The starting design was a 68-residue minibinder against the reductase component of 4-hydroxyphenylacetate 3-monooxygenase from Micrococcales.

Target: MTTPEPDPPVSEEARDEFRATMSRLASGVCVVAVRERHQDLAMTATSLVSVSLDPPTVLFTVHSDARLREAVEPGSRWAVSILGSGALAAADWLATPGRPAFDQLATVAHHRGDLSGAAILDDASAWLECETQWIRPAATHDVVVGRVLASARVPGSGGAVLHFHGRMTTIP

Starting binder: MKVKIEDVYDPDSDAYPPPTLEDVYKKYVEFYAEELKGKSEAEIRAIYEALMQKTAEEDKPRRARRRR

Predicted structure:
């Protein structure tokens, strides 16, 4: 009586070392937002990558069980806010698993993207509006690839939210 | 026992195990403090519990379709 050998168990020590290793990669922080059924869904992400300039293409990753995952199916439109220094509290809240599904942006100043209808945070230093092209699973997460429909820098916006050493902080 | 995230945080990493329900409630109260100003602790807890009940009802059809 044999069964296929499962993937090797991920030891707590190996997982902790991987997390610590990745924490050494300083990254910017963004918020991915989508408007669904009269509600804003939003999620903090540090996984935004520029894939191509021609055509402009990005990706980000999202847990396969996240609410936002179902809202970004191919053809869906969403916005990305690249966060300026005023957005630290929002970044922390929107990164919190188990938060309520409703009123996520009630205390977060934002405006509507013209092409997506999604929230663009007023404290963004730059933003994009995208449309999902395709999605591929990668372990616990899905890689979402989007075509960039519009993007802009926010003039006069300063600073950034950064993730480094397991912490979010700001630079001027 | 739930794992606390005290000094190390990675917003793209799922905590294992996830934060406790009470940890999430504390963050809610802090983040929404201005909109909750003037309400008693019992009123705030009731508002939060209503949001979480509504969230749970919203999640039931989604979890059934996902096939975990």
């Amino acid at each position: 009586m044999t069964t296929p050998e499962p993937d090797p168990p991920v030891s707590e020590e190996a997982r902790d070392e991987f997390r610590a290793t990745m924490s050494r990669l300083a990254s910017g922080v963004c918020v991915v937002a989508v408007r669904e059924r009269h509600q804003d869904l939003a999620m903090t992400a540090t996984s935004l990558v520029s894939v191509s300039l021609d055509p402009p293409t990005v990706l980000f990753t999202v847990h396969s069980d996240a609410r936002l995952r179902e809202a970004v199916e191919p053809g869906s439109r969403w916005a990305v806010s690249i966060l300026g220094s005023g957005a630290l509290a929002a970044a922390d809240w929107l990164a919190t698993p188990g938060r309520p599904a409703f009123d996520q942006l009630a205390t977060v100043a934002h405006h509507r993207g013209d092409l997506s209808g999604a929230a663009i945070l007023d404290d963004a230093s730059a933003w994009l509006e995208c449309e999902t092209q395709w999605i591929r699973p990668a372990a616990t997460h899905d890689v979402v690839v989007g075509r960039v429909l519009a993007s802009a820098r926010v003039p006069g916006s300063g600073g950034a939210v950064l993730h480094f050493h397991g912490r979010m902080t700001t630079i001027p | 026992m739930k794992v606390k995230i005290e000094d190390v945080y990675d917003p793209d990493s799922d905590a294992y195990p996830p934060p406790t329900l009470e940890d999430v409630y504390k963050k809610y109260v802090e983040f929404y403090a201005e909109e909750l100003k003037g309400k008693s602790e019992a009123e705030i807890r009731a508002i939060y519990e209503a949001l979480m009940q509504k969230t749970a009802e919203e999640d039931k059809p989604r979890r059934a379709r996902r096939r975990r």

Nothing was measured experimentally; all structures and binding effects are computational predictions.

The binder's first helix gathered K27, Y28, F31 and Y32 around target W93. Its second helix followed the target's P100–F102 loop and formed salt bridges with target R67 and E70. Its long N-terminal loop made little contact beyond P19 on target P97. Each mutant was made from the best design so far, the parent.

## Mutant 1

F31->V + E58->L + D59->F changed both helices. F31 had nestled among target A89, A90, W93 and V108, while E58 met target F102 and D59 paired with target R67. Affinity was estimated to be lower than the parent's. The pose shifted, V31 reached only target W93, and F59 could not form the salt bridge. Either loss could have been responsible.

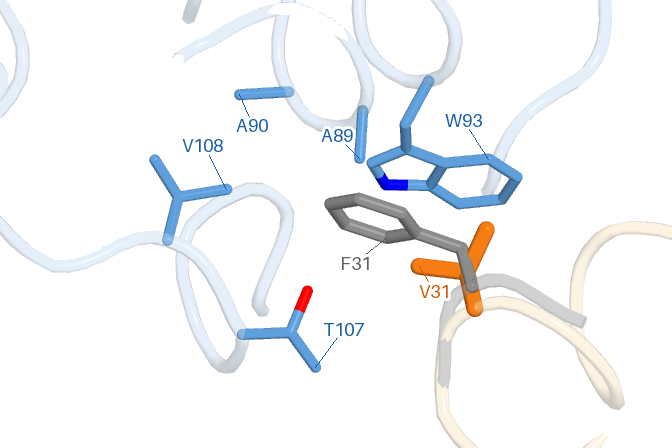
F31->V beside target A89, A90, W93 and V108, with the old side chain gray, the new orange and target residues blue. The close-ups each come from a single predicted structure, whose polar contacts are dashed; the text goes by what most predictions agree on, which may be fewer bonds.

## Mutant 2

Y9->E + M52->H + E58->Q replaced residues that grazed target H163 and rested on target P100 and F102, respectively. The predicted bottom line: binding about the same. In a shifted pose, Q58 kept its partner while E9 and H52 had no steady ones, suggesting that M52's packing was dispensable.

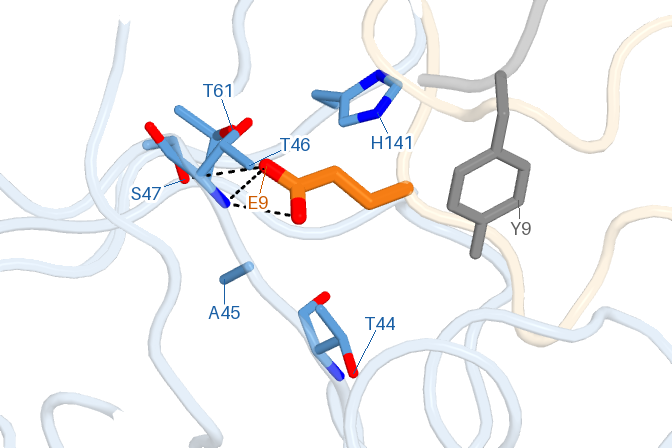
Y9->E near target T44, T46 and H141, with the old binder overlaid on the new pose.

## Mutant 3

In Y9->F + D14->Y + T55->I, the two loop residues had only brushed the target, whereas T55 in helix 2 hydrogen-bonded to the backbone of target A101. The computed result was a large loss in affinity. No reliable pose emerged. Isoleucine lacks the hydroxyl for that bond, a possible cause that was not isolated.

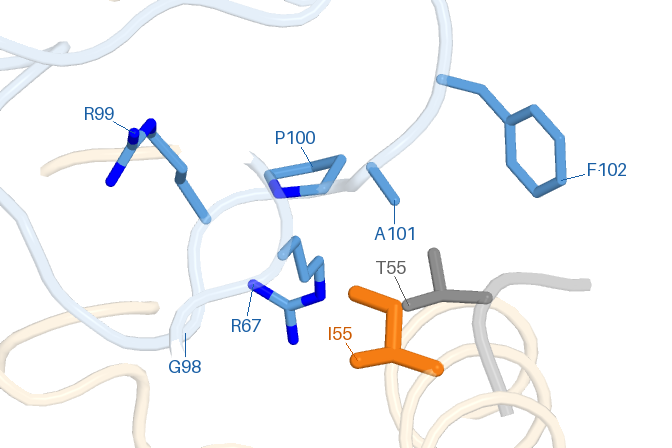
T55->I beside target P100, A101 and F102.

## Mutant 4

L51->M altered a helix 2 contact with target P100. Estimated affinity stayed close to the parent's. Methionine, also nonpolar, kept that contact. The pose shifted and binder R62 lost its bonds to target A66 and E70, apparently at little cost.

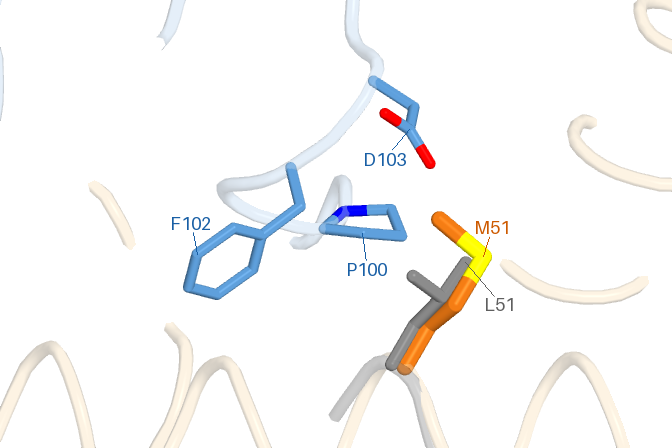
L51->M beside target P100, F102 and D103.

## Mutant 5

A15->L enlarged a loop residue with no steady target contact. The prediction was improved binding, and this became the parent. L15 packed against target T46 and H163. The pose shifted, with binder V8 and D10 gaining hydrogen bonds to target R67 and Y9 meeting target P97. The larger nonpolar side chain probably anchored the loop.

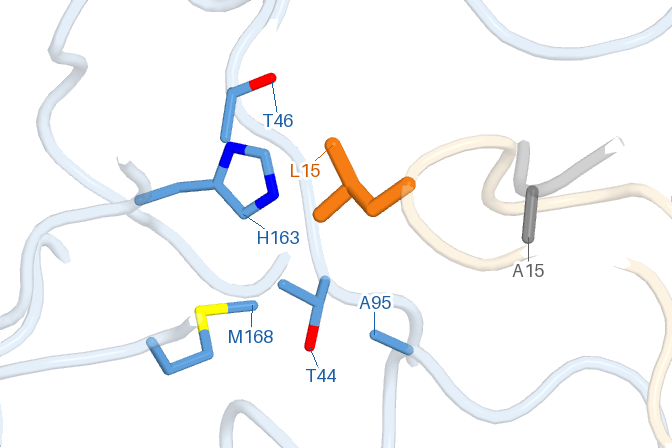
A15->L near target T46 and H163, with the old binder overlaid on the new pose.

## Mutant 6

P11->A replaced a loop proline lying against target H63, D65 and A66. Modelling gave a loss in affinity. Alanine retained only target H63, and binder S13 left target A95. Proline's ring likely supplied both contact surface and backbone rigidity.

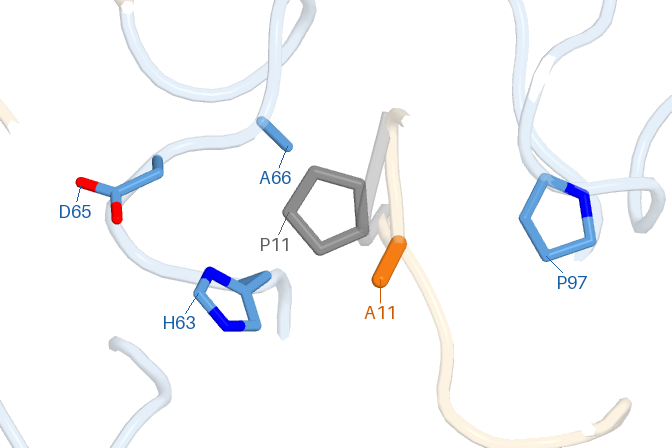
P11->A beside target H63, D65 and A66.

## Mutant 7

In D12->S + L15->A + M52->Q, D12 had touched target M43 and paired with target R99, L15 lay on target T46 and H163, and M52 on target P100. Estimated affinity fell below the parent's. Q52 added a hydrogen bond to target G98's backbone, but the pose shifted and much of the loop lost its hold. Removing leucine was the likeliest cause, given its effect alone.

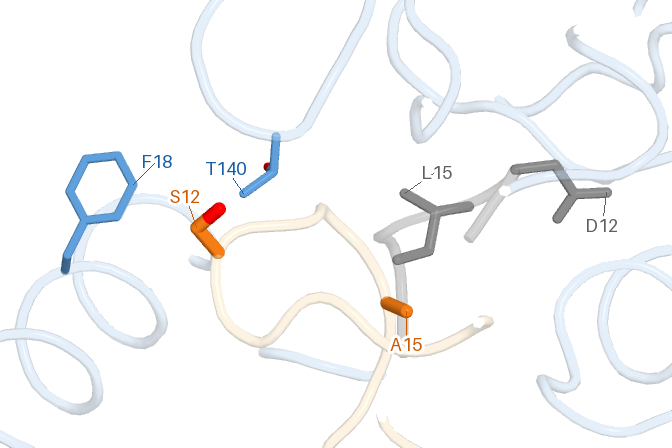
D12->S + L15->A with target F18 and T140, the old binder overlaid on the new pose.

## Mutant 8

L15->E + K54->F + T55->W changed the leucine on target T46 and H163 and two helix 2 residues along target P100–F102. The bottom line was much poorer predicted binding. E15 merely grazed target R19, and W55 lost the hydrogen bond to target A101, while F54 kept target F102. A charge replacing the nonpolar anchor and the missing hydroxyl may both have hurt.

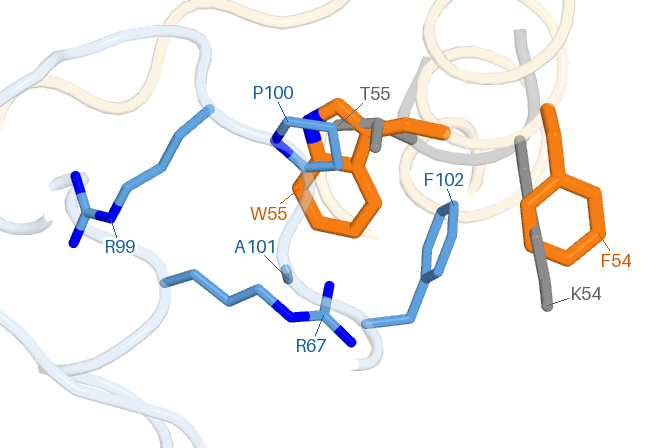
T55->W + K54->F beside target R67, P100, A101 and F102.

## Mutant 9

E58->Y replaced a helix 2 glutamate resting on target F102. Computed affinity was essentially unchanged. Tyrosine kept that contact, reached target A101 and hydrogen-bonded to target R37. Why the extra contacts brought no benefit was unclear.

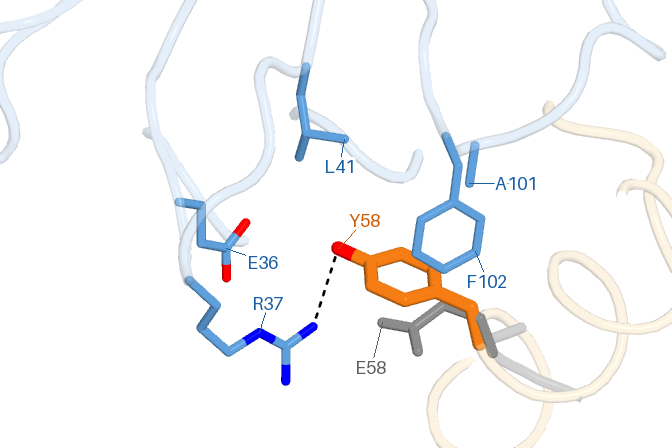
E58->Y beside target R37, A101 and F102.

## Mutant 10

L51->R put a charge where leucine touched target P100. Affinity was estimated to be near the parent's. Arginine preserved the packing and bonded to target F102's backbone, but binder Y32 lost its bond to target D103, perhaps an even trade.

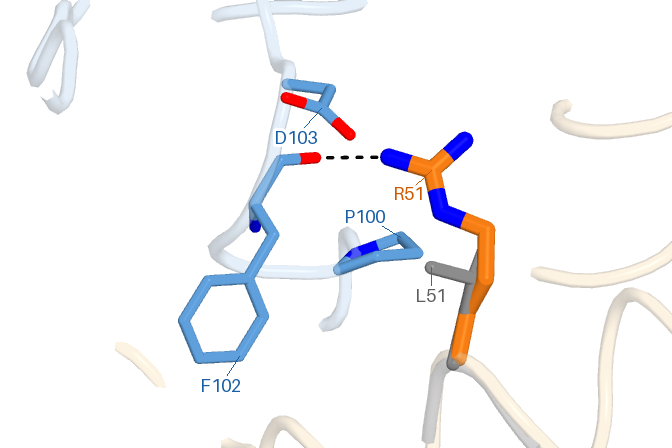
L51->R beside target P100, F102 and D103.

## Mutant 11

In I5->A + Y9->M + Y28->F, I5 had skimmed target G98, and the tyrosines lay on target P97 and W93. The prediction left binding about where it was. A5 had no steady contact, M9 covered target P97 and G98, and F28 stayed on target W93. Neither tyrosine hydroxyl seemed necessary.

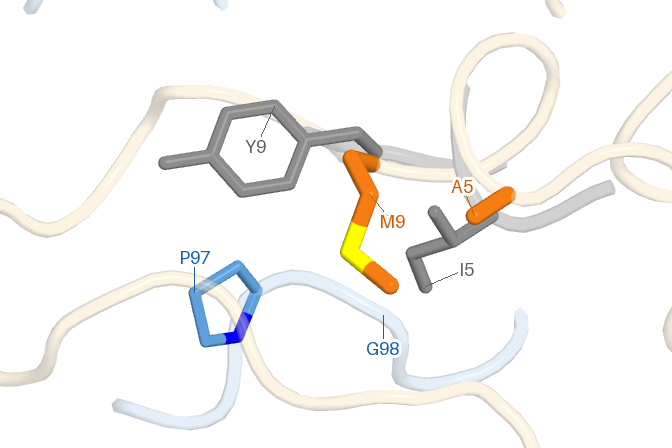
Y9->M + I5->A near target P97 and G98.

## Mutant 12

Y9->F + D12->S + L51->A trimmed residues touching target P97, M43 and P100, respectively; D12 also paired with target R99. Modelling showed a gain in affinity, making this the parent. The packing contacts survived, binder D10 took over the salt bridge to target R99, and binder Y28 reached target P100. Removing a neighboring negative charge may have favored D10's pairing, but no mutation could be credited individually.

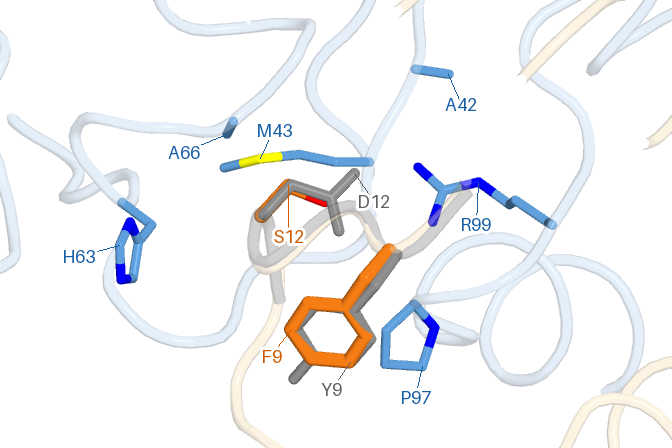
D12->S + Y9->F near target M43, P97 and R99.

## Mutant 13

V8->I enlarged a loop residue whose backbone hydrogen-bonded to target R67. Estimated affinity was lower than the parent's. I8 kept the bond and touched target G98, but binder D10 lost its salt bridge to target R99. The added bulk may have nudged the loop out of position.

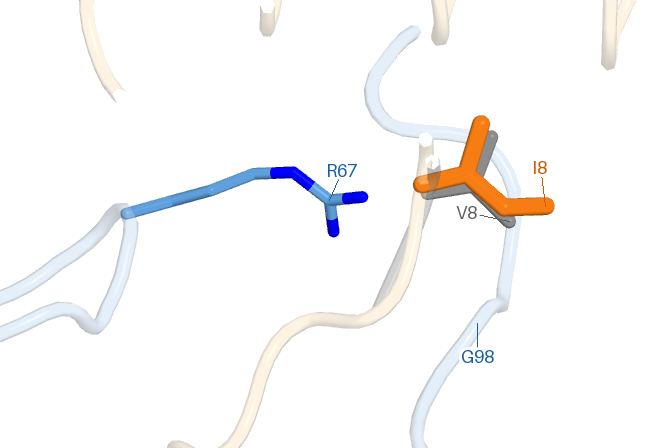
V8->I beside target R67 and G98.

## Mutant 14

In D10->Y + A51->W + R67->H, D10 had bridged target R67 and R99, A51 touched target P100, and the binder's own R67 had no steady partner. The predicted bottom line: far poorer binding. Y10 made only glancing contacts and H67 remained free, although W51 gained target F102. Losing the acid between two arginines probably dominated.

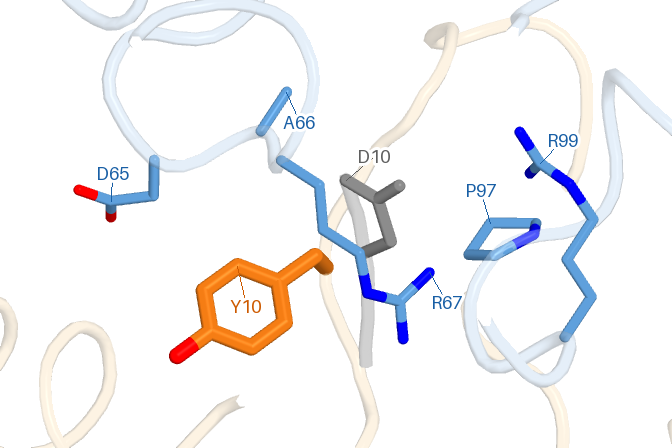
D10->Y near target R67, P97 and R99.

## Mutant 15

D10->E + P11->R + L15->A altered the loop's bridge to the target arginines, its proline on target H63 and D65, and its leucine on target T46 and H163. The computation returned a loss in affinity. E10 kept both salt bridges and R11 added one with target D65, but A15 hardly reached the surface. The new pairing apparently could not make up for losing leucine and proline.

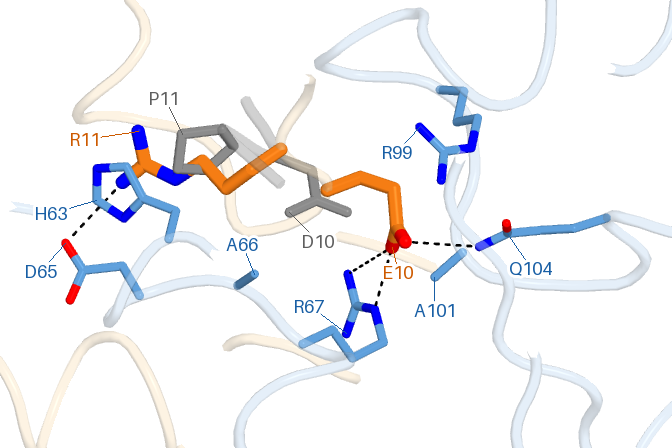
D10->E + P11->R beside target H63, D65, R67 and R99.

## Mutant 16

P17->Q replaced a loop proline that only brushed target R19. Affinity was estimated to be below the parent's. Glutamine also made little contact, while binder Y16 lost its packing on target D92 and K27 its hydrogen bond to target T96. This proline probably helped by shaping the loop.

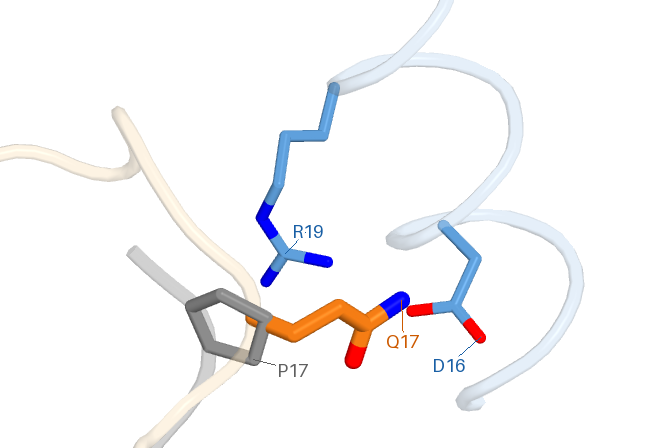
P17->Q near target D16 and R19.

## Mutant 17

M52->Q made a helix 2 contact with target P100 more polar. Predicted binding was essentially unaffected. Glutamine kept the contact and bonded to target G98's backbone, perhaps just repaying the cost of shedding water.

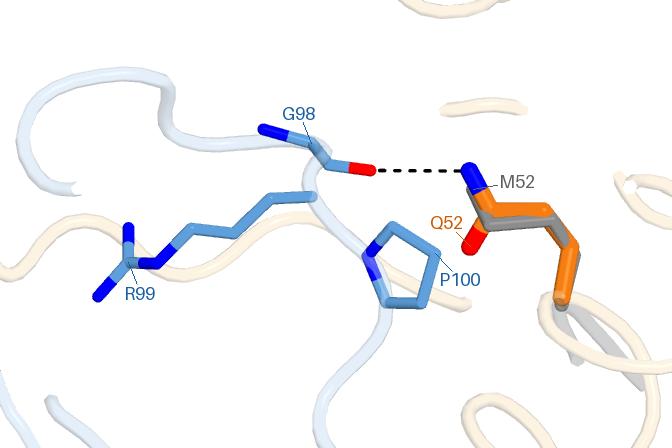
M52->Q beside target G98, R99 and P100.

## Mutant 18

In L15->T + K27->V + K54->F, L15 had lain on target T46 and H163, K27 had bonded to target D92 and T96 across W93, and K54 touched target F102. Modelling gave a large loss in affinity. With no dependable pose, contacts could not explain it, though shortening the loop anchor and removing K27's charge were plausible causes.

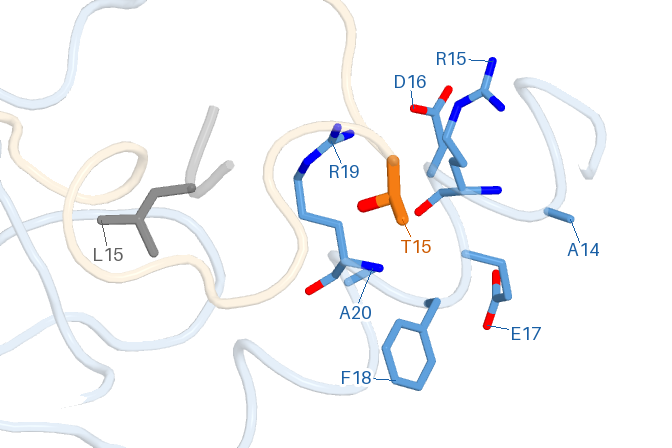
L15->T near target F18 and R19, with the mutant overlaid on the parent's pose.

## The best design

Mutant 12 was the best overall, carrying Y9->F + D12->S + A15->L + L51->A. Its predicted binding was far better than the start's, with a confidently modelled interface.

Final binder: MKVKIEDVFDPSSDLYPPPTLEDVYKKYVEFYAEELKGKSEAEIRAIYEAAMQKTAEEDKPRRARRRR

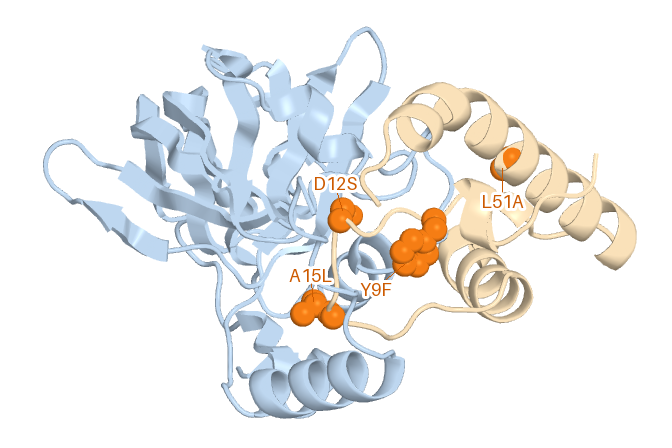
The final complex, with the target pale blue, the binder pale orange and side chains that differ from the start as orange spheres.

The predictions favored an anchored, well-shaped N-terminal loop. The clearest evidence supported binder L15 against target T46 and H163, prolines at 11 and 17, and valine over isoleucine at 8. Contacts also argued for an acid at 10, between target R67 and R99.

In the helices, the favored model kept aromatics at binder 28, 31 and 32 around target W93, K27 paired with target D92, T55's hydroxyl on target A101's backbone, and D59 paired with target R67. These preferences were less certain, since none was tested alone. Binder positions 9, 51, 52 and 58 tolerated varied side chains, and extra hydrogen bonds at the last three brought no predicted gain.

The predictions argued against a small or polar residue at 15 and against replacing either proline. More tentatively, they disfavored shrinking F31 or putting bulky nonpolar or aromatic residues at 10, 55 or 59.